# Antibody substitutions against a Corynebacterium YchJ-like protein

The target is a YchJ-like middle NTF2-like domain-containing protein from Corynebacterium, or possibly one domain of it. The site is made mostly of loops, with a few strand residues alongside, and the binder is an antibody Fv.

Target sequence: MSNQVTACPCMTSLPFHECCQPLINFSKIAPTATALMRSRFTAFAIGNPQYLAATWHPLTRPTDLELDPALVWTRLIVHDSTQGGLLDTEGTVDFTACYEFEGSRGKHHERSHFTRVEGLWTYVNGIVT

Starting design: VH: QVQLQQSGPRLVRPSQTLSLTCAISGDGSSIRNYAWSWIRQSPSRGLEWLGRTEQFGIISNEYAVSVKSRITVNPDTSRNQFTLQLNSVTPEDTALYYCARGIADDFITVFDYWGQGTLVTVSS VL: QSALTQPASVSGSPGQSITISCTGTSSDIGDYNYVTWYQQHPDKAPKVLLYYDNERASGVSSRFSGSKSGNTASLTISGLQAEDQADYHCSSLEDNDITVFGGGTKLTVL

Predicted starting complex, target first:
Amino acid sequence: MSNQVTACPCMTSLPFHECCQPLINFSKIAPTATALMRSRFTAFAIGNPQYLAATWHPLTRPTDLELDPALVWTRLIVHDSTQGGLLDTEGTVDFTACYEFEGSRGKHHERSHFTRVEGLWTYVNGIVT
Amino acid sequence: QVQLQQSGPRLVRPSQTLSLTCAISGDGSSIRNYAWSWIRQSPSRGLEWLGRTEQFGIISNEYAVSVKSRITVNPDTSRNQFTLQLNSVTPEDTALYYCARGIADDFITVFDYWGQGTLVTVSS
Amino acid sequence: QSALTQPASVSGSPGQSITISCTGTSSDIGDYNYVTWYQQHPDKAPKVLLYYDNERASGVSSRFSGSKSGNTASLTISGLQAEDQADYHCSSLEDNDITVFGGGTKLTVL
Repeated sequence: MSNQVTACPCMTSLPFHECCQPLINFSKIAPTATALMRSRFTAFAIGNPQYLAATWHPLTRPTDLELDPALVWTRLIVHDSTQGGLLDTEGTVDFTACYEFEGSRGKHHERSHFTRVEGLWTYVNGIVT
Repeated sequence: QVQLQQSGPRLVRPSQTLSLTCAISGDGSSIRNYAWSWIRQSPSRGLEWLGRTEQFGIISNEYAVSVKSRITVNPDTSRNQFTLQLNSVTPEDTALYYCARGIADDFITVFDYWGQGTLVTVSS
Repeated sequence: QSALTQPASVSGSPGQSITISCTGTSSDIGDYNYVTWYQQHPDKAPKVLLYYDNERASGVSSRFSGSKSGNTASLTISGLQAEDQADYHCSSLEDNDITVFGGGTKLTVL
């Protein structure tokens, strides 16, 4: 098992080290809003609150971000996006994040809003349904 | 909007160092988190990318093979600018020099803002 | 010598369509790199026209379109207008790290 390549939690079909890991370890920046959203899902899945805080819009960032270790994020489905491209400064991403909590499965559906701050895509807020 | 303003001498003698500065201003004008390049243009070579600096955590520089033994591109975060130094110039380095901001992913770089251009002549 | 090959010049009459080619190799365009096209009017810096092979930058007319096949990208300008007279440059990454440009194409509108 020592040579097994780990698939990225964000469901791009790429290995983690070619997908979200460079973003999460700050070796690269997300070029699009969708790439940022996928990297944030991965950060939730692996339990990295530092990356989540760093990629949160300063005006909406929680003051005390804690992740619940009982909440296990299992799957991401990206449905649609508007703008958020390489040359854009705003964008939205519509997605469903699937999870397990205390043995029960659930889904979190959100249309999230993103803006660039000093060149970096950041999560602003979203509409949960 | 971001603006790039170039400065530096327009005449340089052979064997000397060509030095240019690109000052970045406007909304969202931080030097961090973009790639910043120097590109030159001449009738014989067209547009020629020379090199870039980028700072995402660590400063990372890359240079074109044709000049990499003679070039340095440096950021100056405190002044929100970056510089070109090209050593040991010859008349073949005579060109119109541009600075440019790059936005990139693994398969593309797009230069979305350019400086005004500086025509540099290398002559005795 | 440019890493990407473009014709030195192309001409057309108002209302016609013209195509400018940009041919690279397996180490640039052929290595799954996207092509960017720039328009440059006299005494001006280049301006982004198309990126990702065929995505128009903001404010660019739908008369401009791009395509790519193998190692060759193409810029097509339909309904040619006088203001389209300019130099056109293509670019790509090479070895997935550095930028290379085509030699440029001067478009003359007759």

Every structure and outcome here is a computed prediction, and none has been measured in the lab. Binder residues carry H: or L: for the heavy or light chain, while target residues have no prefix. Numbering runs sequentially along each chain.

At the start, CDR-H1 lies against E118, G119 and L120, and CDR-H2 meets I29. CDR-H3 reaches K28 and P31, and shares two leucines, L86 and L87, with the light chain. Each trial modifies the best design so far, the incumbent, and is judged against it.

Trial 1. For H:F56→Y with H:I103→V, the model expects binding to rise. In CDR-H2, the phenylalanine touches only I29, whereas the tyrosine also reaches F26, S27, K28 and L120. A ring with a polar tip may suit this mix of oily and polar neighbors. In CDR-H3, the smaller valine keeps both L86 and L87, and elsewhere H:S30 gains a hydrogen bond to E118. The credit cannot be divided, and both substitutions carry forward.

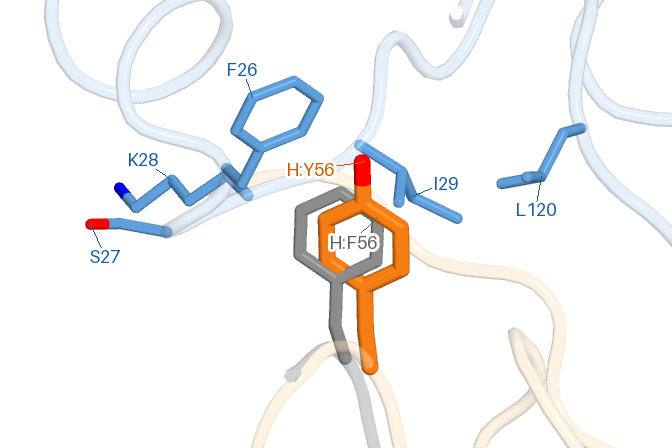
H:F56→Y beside F26, S27, K28, I29 and L120, with the old side chain gray, the new one orange and target residues blue. Throughout, dashed lines are the polar contacts of just the one model drawn; the description keeps to bonds found in a majority of the models.

Trial 2. After H:D105→K and L:Y51→L, the modeled interface is plausibly far less stable. In the incumbent, the CDR-H3 aspartate rests on P31 and the framework tyrosine on L87. The variant cannot be placed reliably on the target, so its contacts are unknown. Either the reversed charge or the lost ring could be responsible, and the incumbent stays.

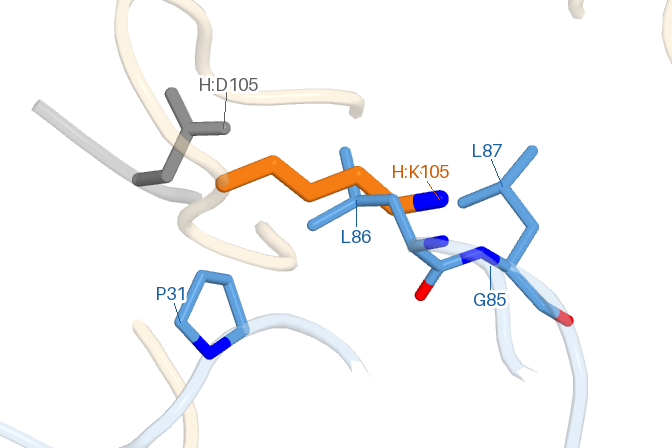
H:D105→K near P31, G85, L86 and L87, with the variant laid onto the earlier design's pose.

Trial 3. With H:D105→N alone, predicted affinity falls sharply. The aspartate sits against P31, but with asparagine the model finds no dependable binding arrangement. The two side chains are almost the same size, which suggests that the negative charge or the hydrogen-bonding pattern of the carboxylate matters. Contact with a proline does not by itself explain that need. The substitution is dropped.

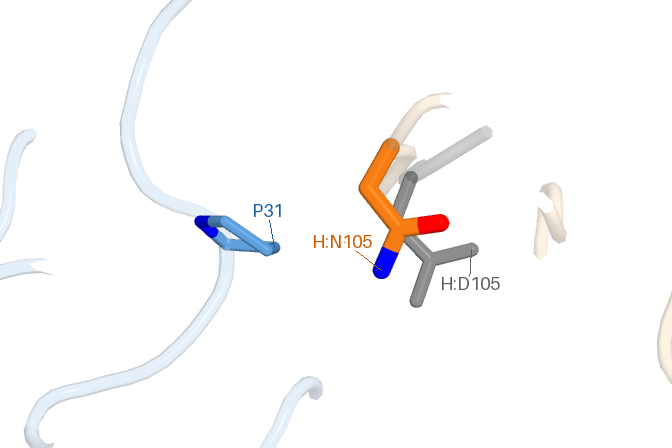
H:D105→N next to P31.

Trial 4. The modeled complex suggests that H:Y34→T with L:Y52→D loosens binding. The CDR-H1 tyrosine lies on G119 and the CDR-L2 tyrosine on L86, and neither shorter replacement keeps a lasting contact. The binder shifts: H:I31 now meets L87 and R116, and H:R32 forms a backbone hydrogen bond with G119, but H:S30 and H:N33 lose their hydrogen bonds to E118. One or both rings may help hold the original orientation. The incumbent keeps both.

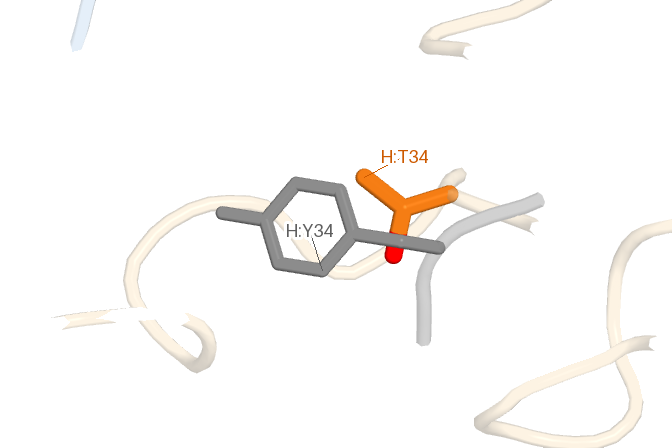
H:Y34→T with the old binder laid onto the new pose and no target residue close enough to draw.

Trial 5. For H:S30→D with L:Y51→A, the model expects binding to fall steeply. The CDR-H1 serine hydrogen-bonds to E118 and the framework tyrosine covers L87, while the variant has no trustworthy placement. Aspartate would put a negative charge beside a glutamate, and alanine would leave the leucine less covered. Both are reasonable suspects, and neither substitution is kept.

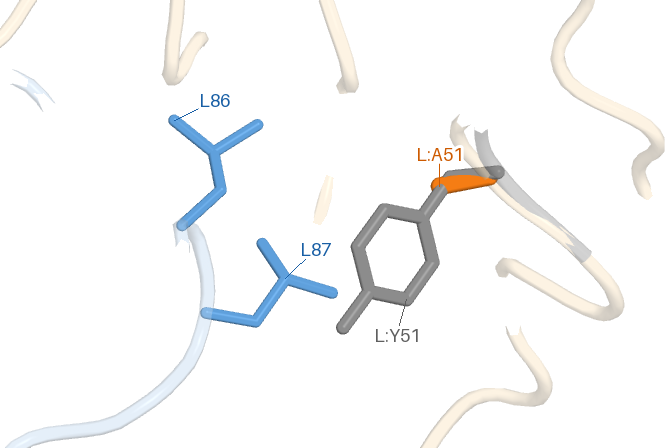
L:Y51→A near L86 and L87, with the variant laid onto the earlier design's pose.

Trial 6. The predicted interface after H:N33→F and H:Y56→Q is plausibly much less stable. The CDR-H1 asparagine bonds to the backbone of E118 and touches L120, and the tyrosine spans F26 through I29 as well as L120. Phenylalanine cannot make that hydrogen bond, and glutamine lacks a broad aromatic face. With no credible complex to inspect, the cause stays open and the incumbent stands.

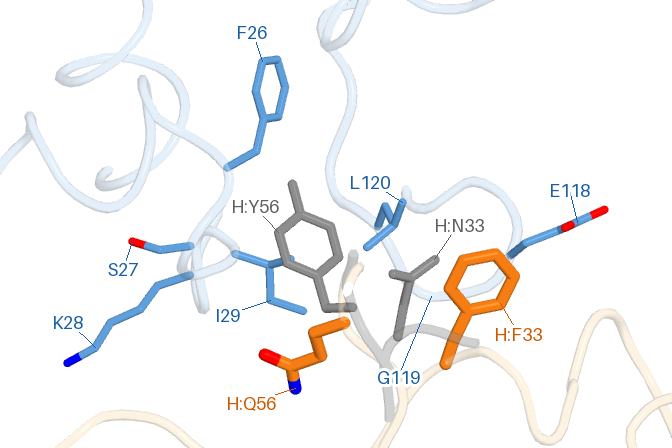
H:Y56→Q and H:N33→F with F26 through I29 and E118 through L120.

Trial 7. With H:N33→Y and H:F107→H, predicted affinity rises sharply. The tyrosine gives up the asparagine's hydrogen bond but lies across I29, E118, G119 and L120, linking two segments of the target. That wider coverage may outweigh the accompanying losses: the H:S30 hydrogen bond to E118 and the H:Y56 contact with S27. In CDR-H3, neither H:F107 nor H:H107 touches the target consistently, although an indirect contribution is possible. Both substitutions join the incumbent.

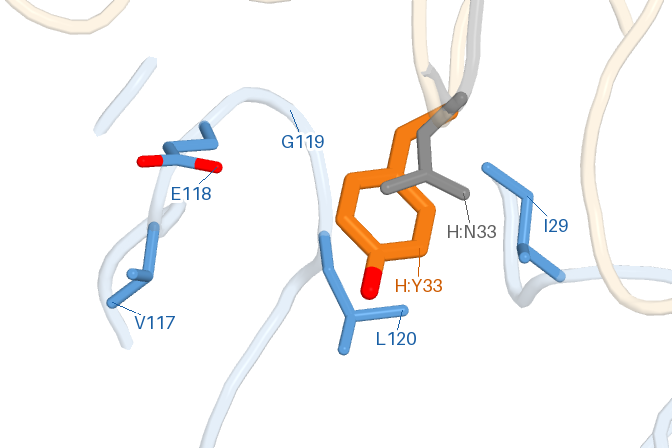
H:N33→Y beside I29, V117, E118, G119 and L120.

Trial 8. The modeled complex suggests that H:S30→Y with L:Y52→W greatly loosens binding. The new tyrosine touches E118 as the serine does, and the tryptophan keeps L86 while adding T32. H:D105 gains a salt bridge to K28, and H:I108 and L:Y51 both reach L86. These contacts do not explain the result, which is a reminder that touching more of the target need not improve a design. The incumbent is unchanged.

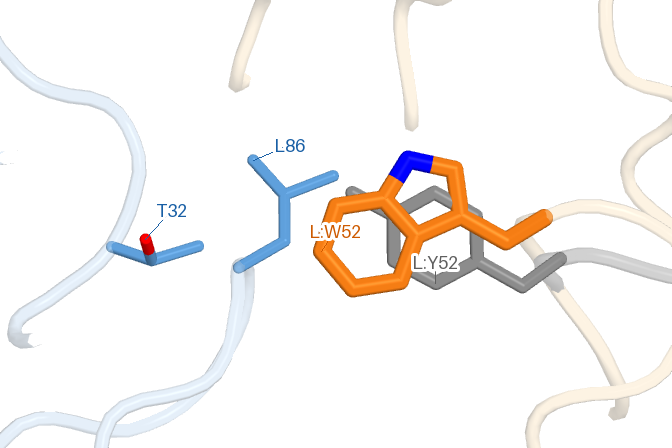
L:Y52→W beside T32 and L86.

Trial 9. For H:Y34→T with H:V103→F, the model expects a large drop in binding. Threonine still touches G119, and phenylalanine extends beyond L86 and L87 to R116 and G119. H:V110 picks up L86, but H:Y33 loses G119. The larger ring may crowd the spot where CDR-H1 sits, or the loss of H:Y34 may be costly, as it could be in trial 4. Both substitutions are set aside.

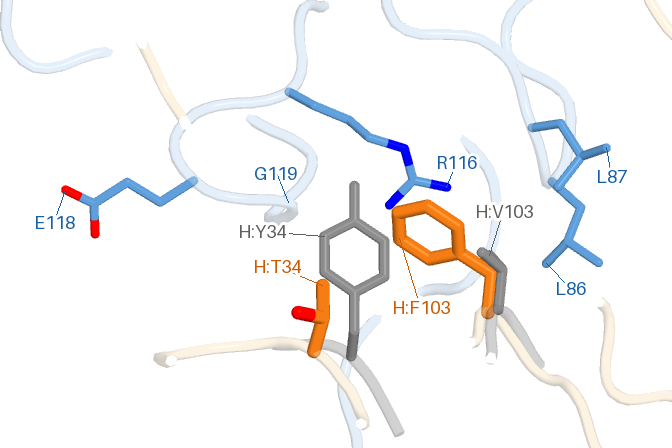
H:V103→F and H:Y34→T with L86, L87, R116, E118 and G119.

Trial 10. After H:Y33→L and H:D112→Y, the computed interface is plausibly far less stable. In the incumbent, H:Y33 bridges I29 and the stretch from E118 to L120, while H:D112 in CDR-H3 touches L87. The model cannot settle on a placement for the variant. Leucine may lack the reach of the flat ring, or the new tyrosine may be too bulky for its position. Neither goes forward.

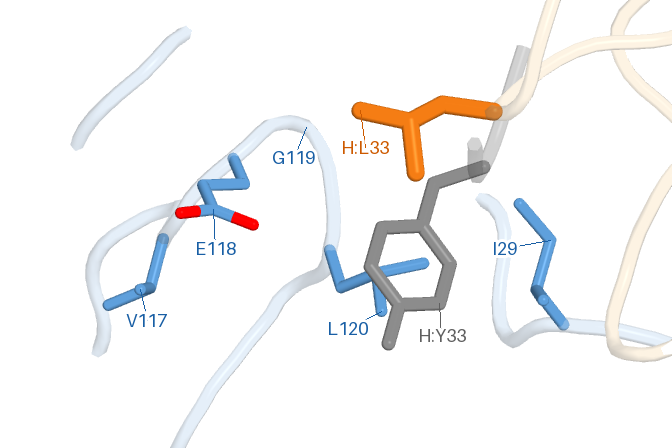
H:Y33→L near I29, V117, E118, G119 and L120.

Trial 11. With H:I58→P and H:A104→K, computed affinity rises. The CDR-H2 position has no persistent target contact as either isoleucine or proline, and the CDR-H3 lysine only grazes P31 and L86, just as alanine does. The contacts therefore offer no explanation. Proline might stiffen its loop, or lysine might alter the local charge balance, but both ideas are conjecture. This pair becomes part of the incumbent.

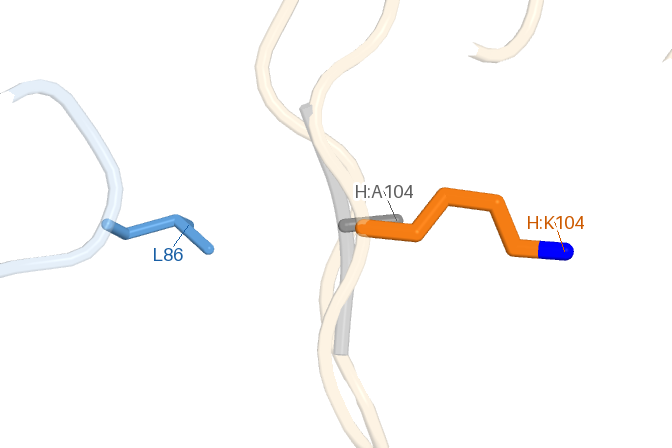
H:A104→K near L86.

Trial 12. The modeled complex suggests that H:G28→S with H:K104→F loosens binding by a wide margin. In CDR-H1, serine settles against E118, where glycine only brushes E118 and G119. Phenylalanine, like lysine, hardly reaches P31 and L86, so it may add an oily surface with little to bury it. The incumbent's backbone hydrogen bond between H:S30 and E118 disappears, as does the H:D112 contact with L87. The incumbent remains.

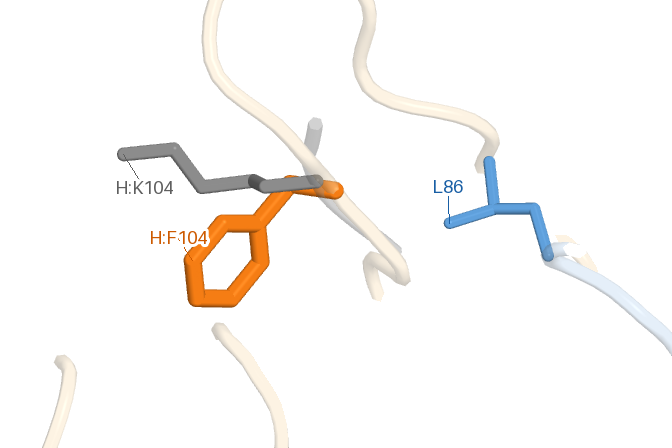
H:K104→F near L86.

Trial 13. For H:G28→N alone, the model expects binding to rise. Where glycine makes only glancing contact, asparagine fits against R116, E118 and G119 and hydrogen-bonds to the backbone of the latter two. Its amide can both donate and accept hydrogen bonds, which probably suits this accessible stretch of backbone. Here the gain belongs to a single substitution, and it is kept.

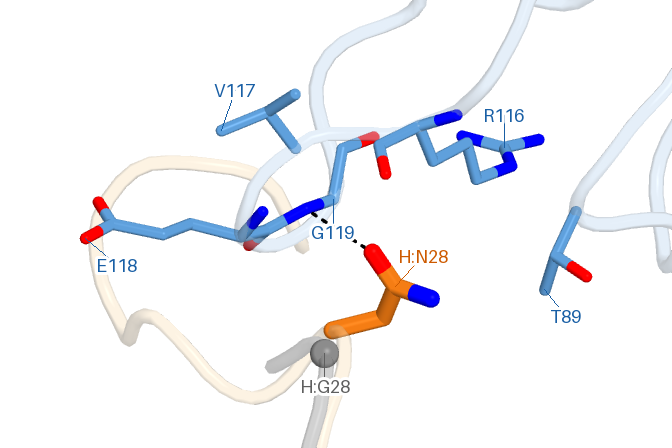
H:G28→N beside T89, R116, V117, E118 and G119.

Trial 14. The modeled interface after H:Y56→T and H:D105→F is plausibly much less stable. Threonine retains K28 and I29 but no longer reaches F26, and phenylalanine stays on P31 without the aspartate's charge. H:I108 gains L86, while H:N28 loses its packing against E118 and H:S30 its backbone hydrogen bond there. The result fits both the aspartate preference of trial 3 and a role for the H:Y56 ring, without separating them. Neither substitution is retained.

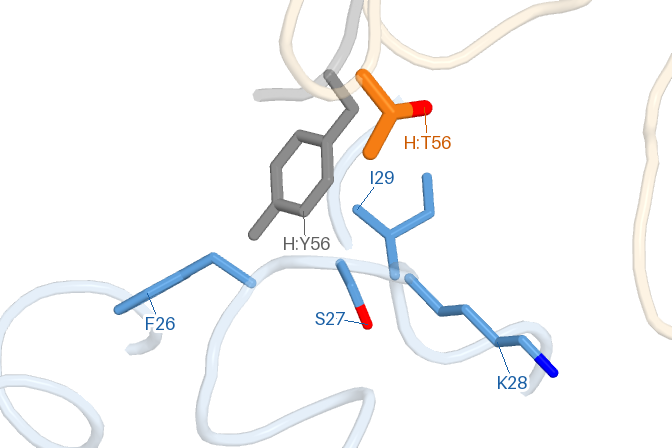
H:Y56→T beside F26, S27, K28 and I29.

The best design overall comes from trial 13. It carries H:G28→N, H:N33→Y, H:F56→Y, H:I58→P, H:I103→V, H:A104→K and H:F107→H, with the light chain unchanged. Its interface is modeled with confidence, and it is predicted to bind far better than the start.

Final design: VH: QVQLQQSGPRLVRPSQTLSLTCAISGDNSSIRYYAWSWIRQSPSRGLEWLGRTEQYGPISNEYAVSVKSRITVNPDTSRNQFTLQLNSVTPEDTALYYCARGVKDDHITVFDYWGQGTLVTVSS VL: QSALTQPASVSGSPGQSITISCTGTSSDIGDYNYVTWYQQHPDKAPKVLLYYDNERASGVSSRFSGSKSGNTASLTISGLQAEDQADYHCSSLEDNDITVFGGGTKLTVL

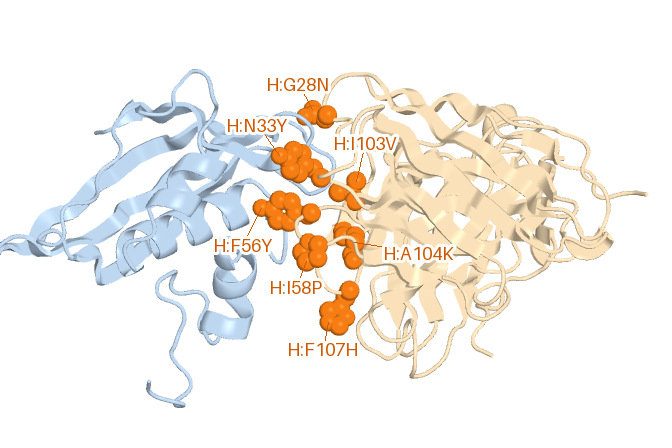
The whole final complex, with the target pale blue, the binder pale orange and side chains that differ from the start as orange spheres.

Along the stretch from R116 to L120, the predictions favor backbone hydrogen bonds combined with aromatic cover. An amide at H:N28 has the most direct support, and the small H:S30 adds a backbone bond to E118. H:Y33 links this stretch to I29, H:Y34 covers G119, and H:Y56 lies on F26, K28 and I29. The case for these tyrosines rests on paired substitutions.

Around L86 and L87, the favored design uses compact hydrophobic side chains at H:V103 and H:V110, together with H:D112 and the rings of L:Y51 and L:Y52. Near K28 and P31 it uses aspartates: H:D106 forms a salt bridge with the lysine, and H:D105 rests on the proline.

The clearest thing to avoid is replacing H:D105, even with asparagine. More tentatively, the predictions discourage shrinking the interface tyrosines, putting an acid or a large ring at H:S30, and adding bulk at H:V103 or L:Y52 simply to gain contacts.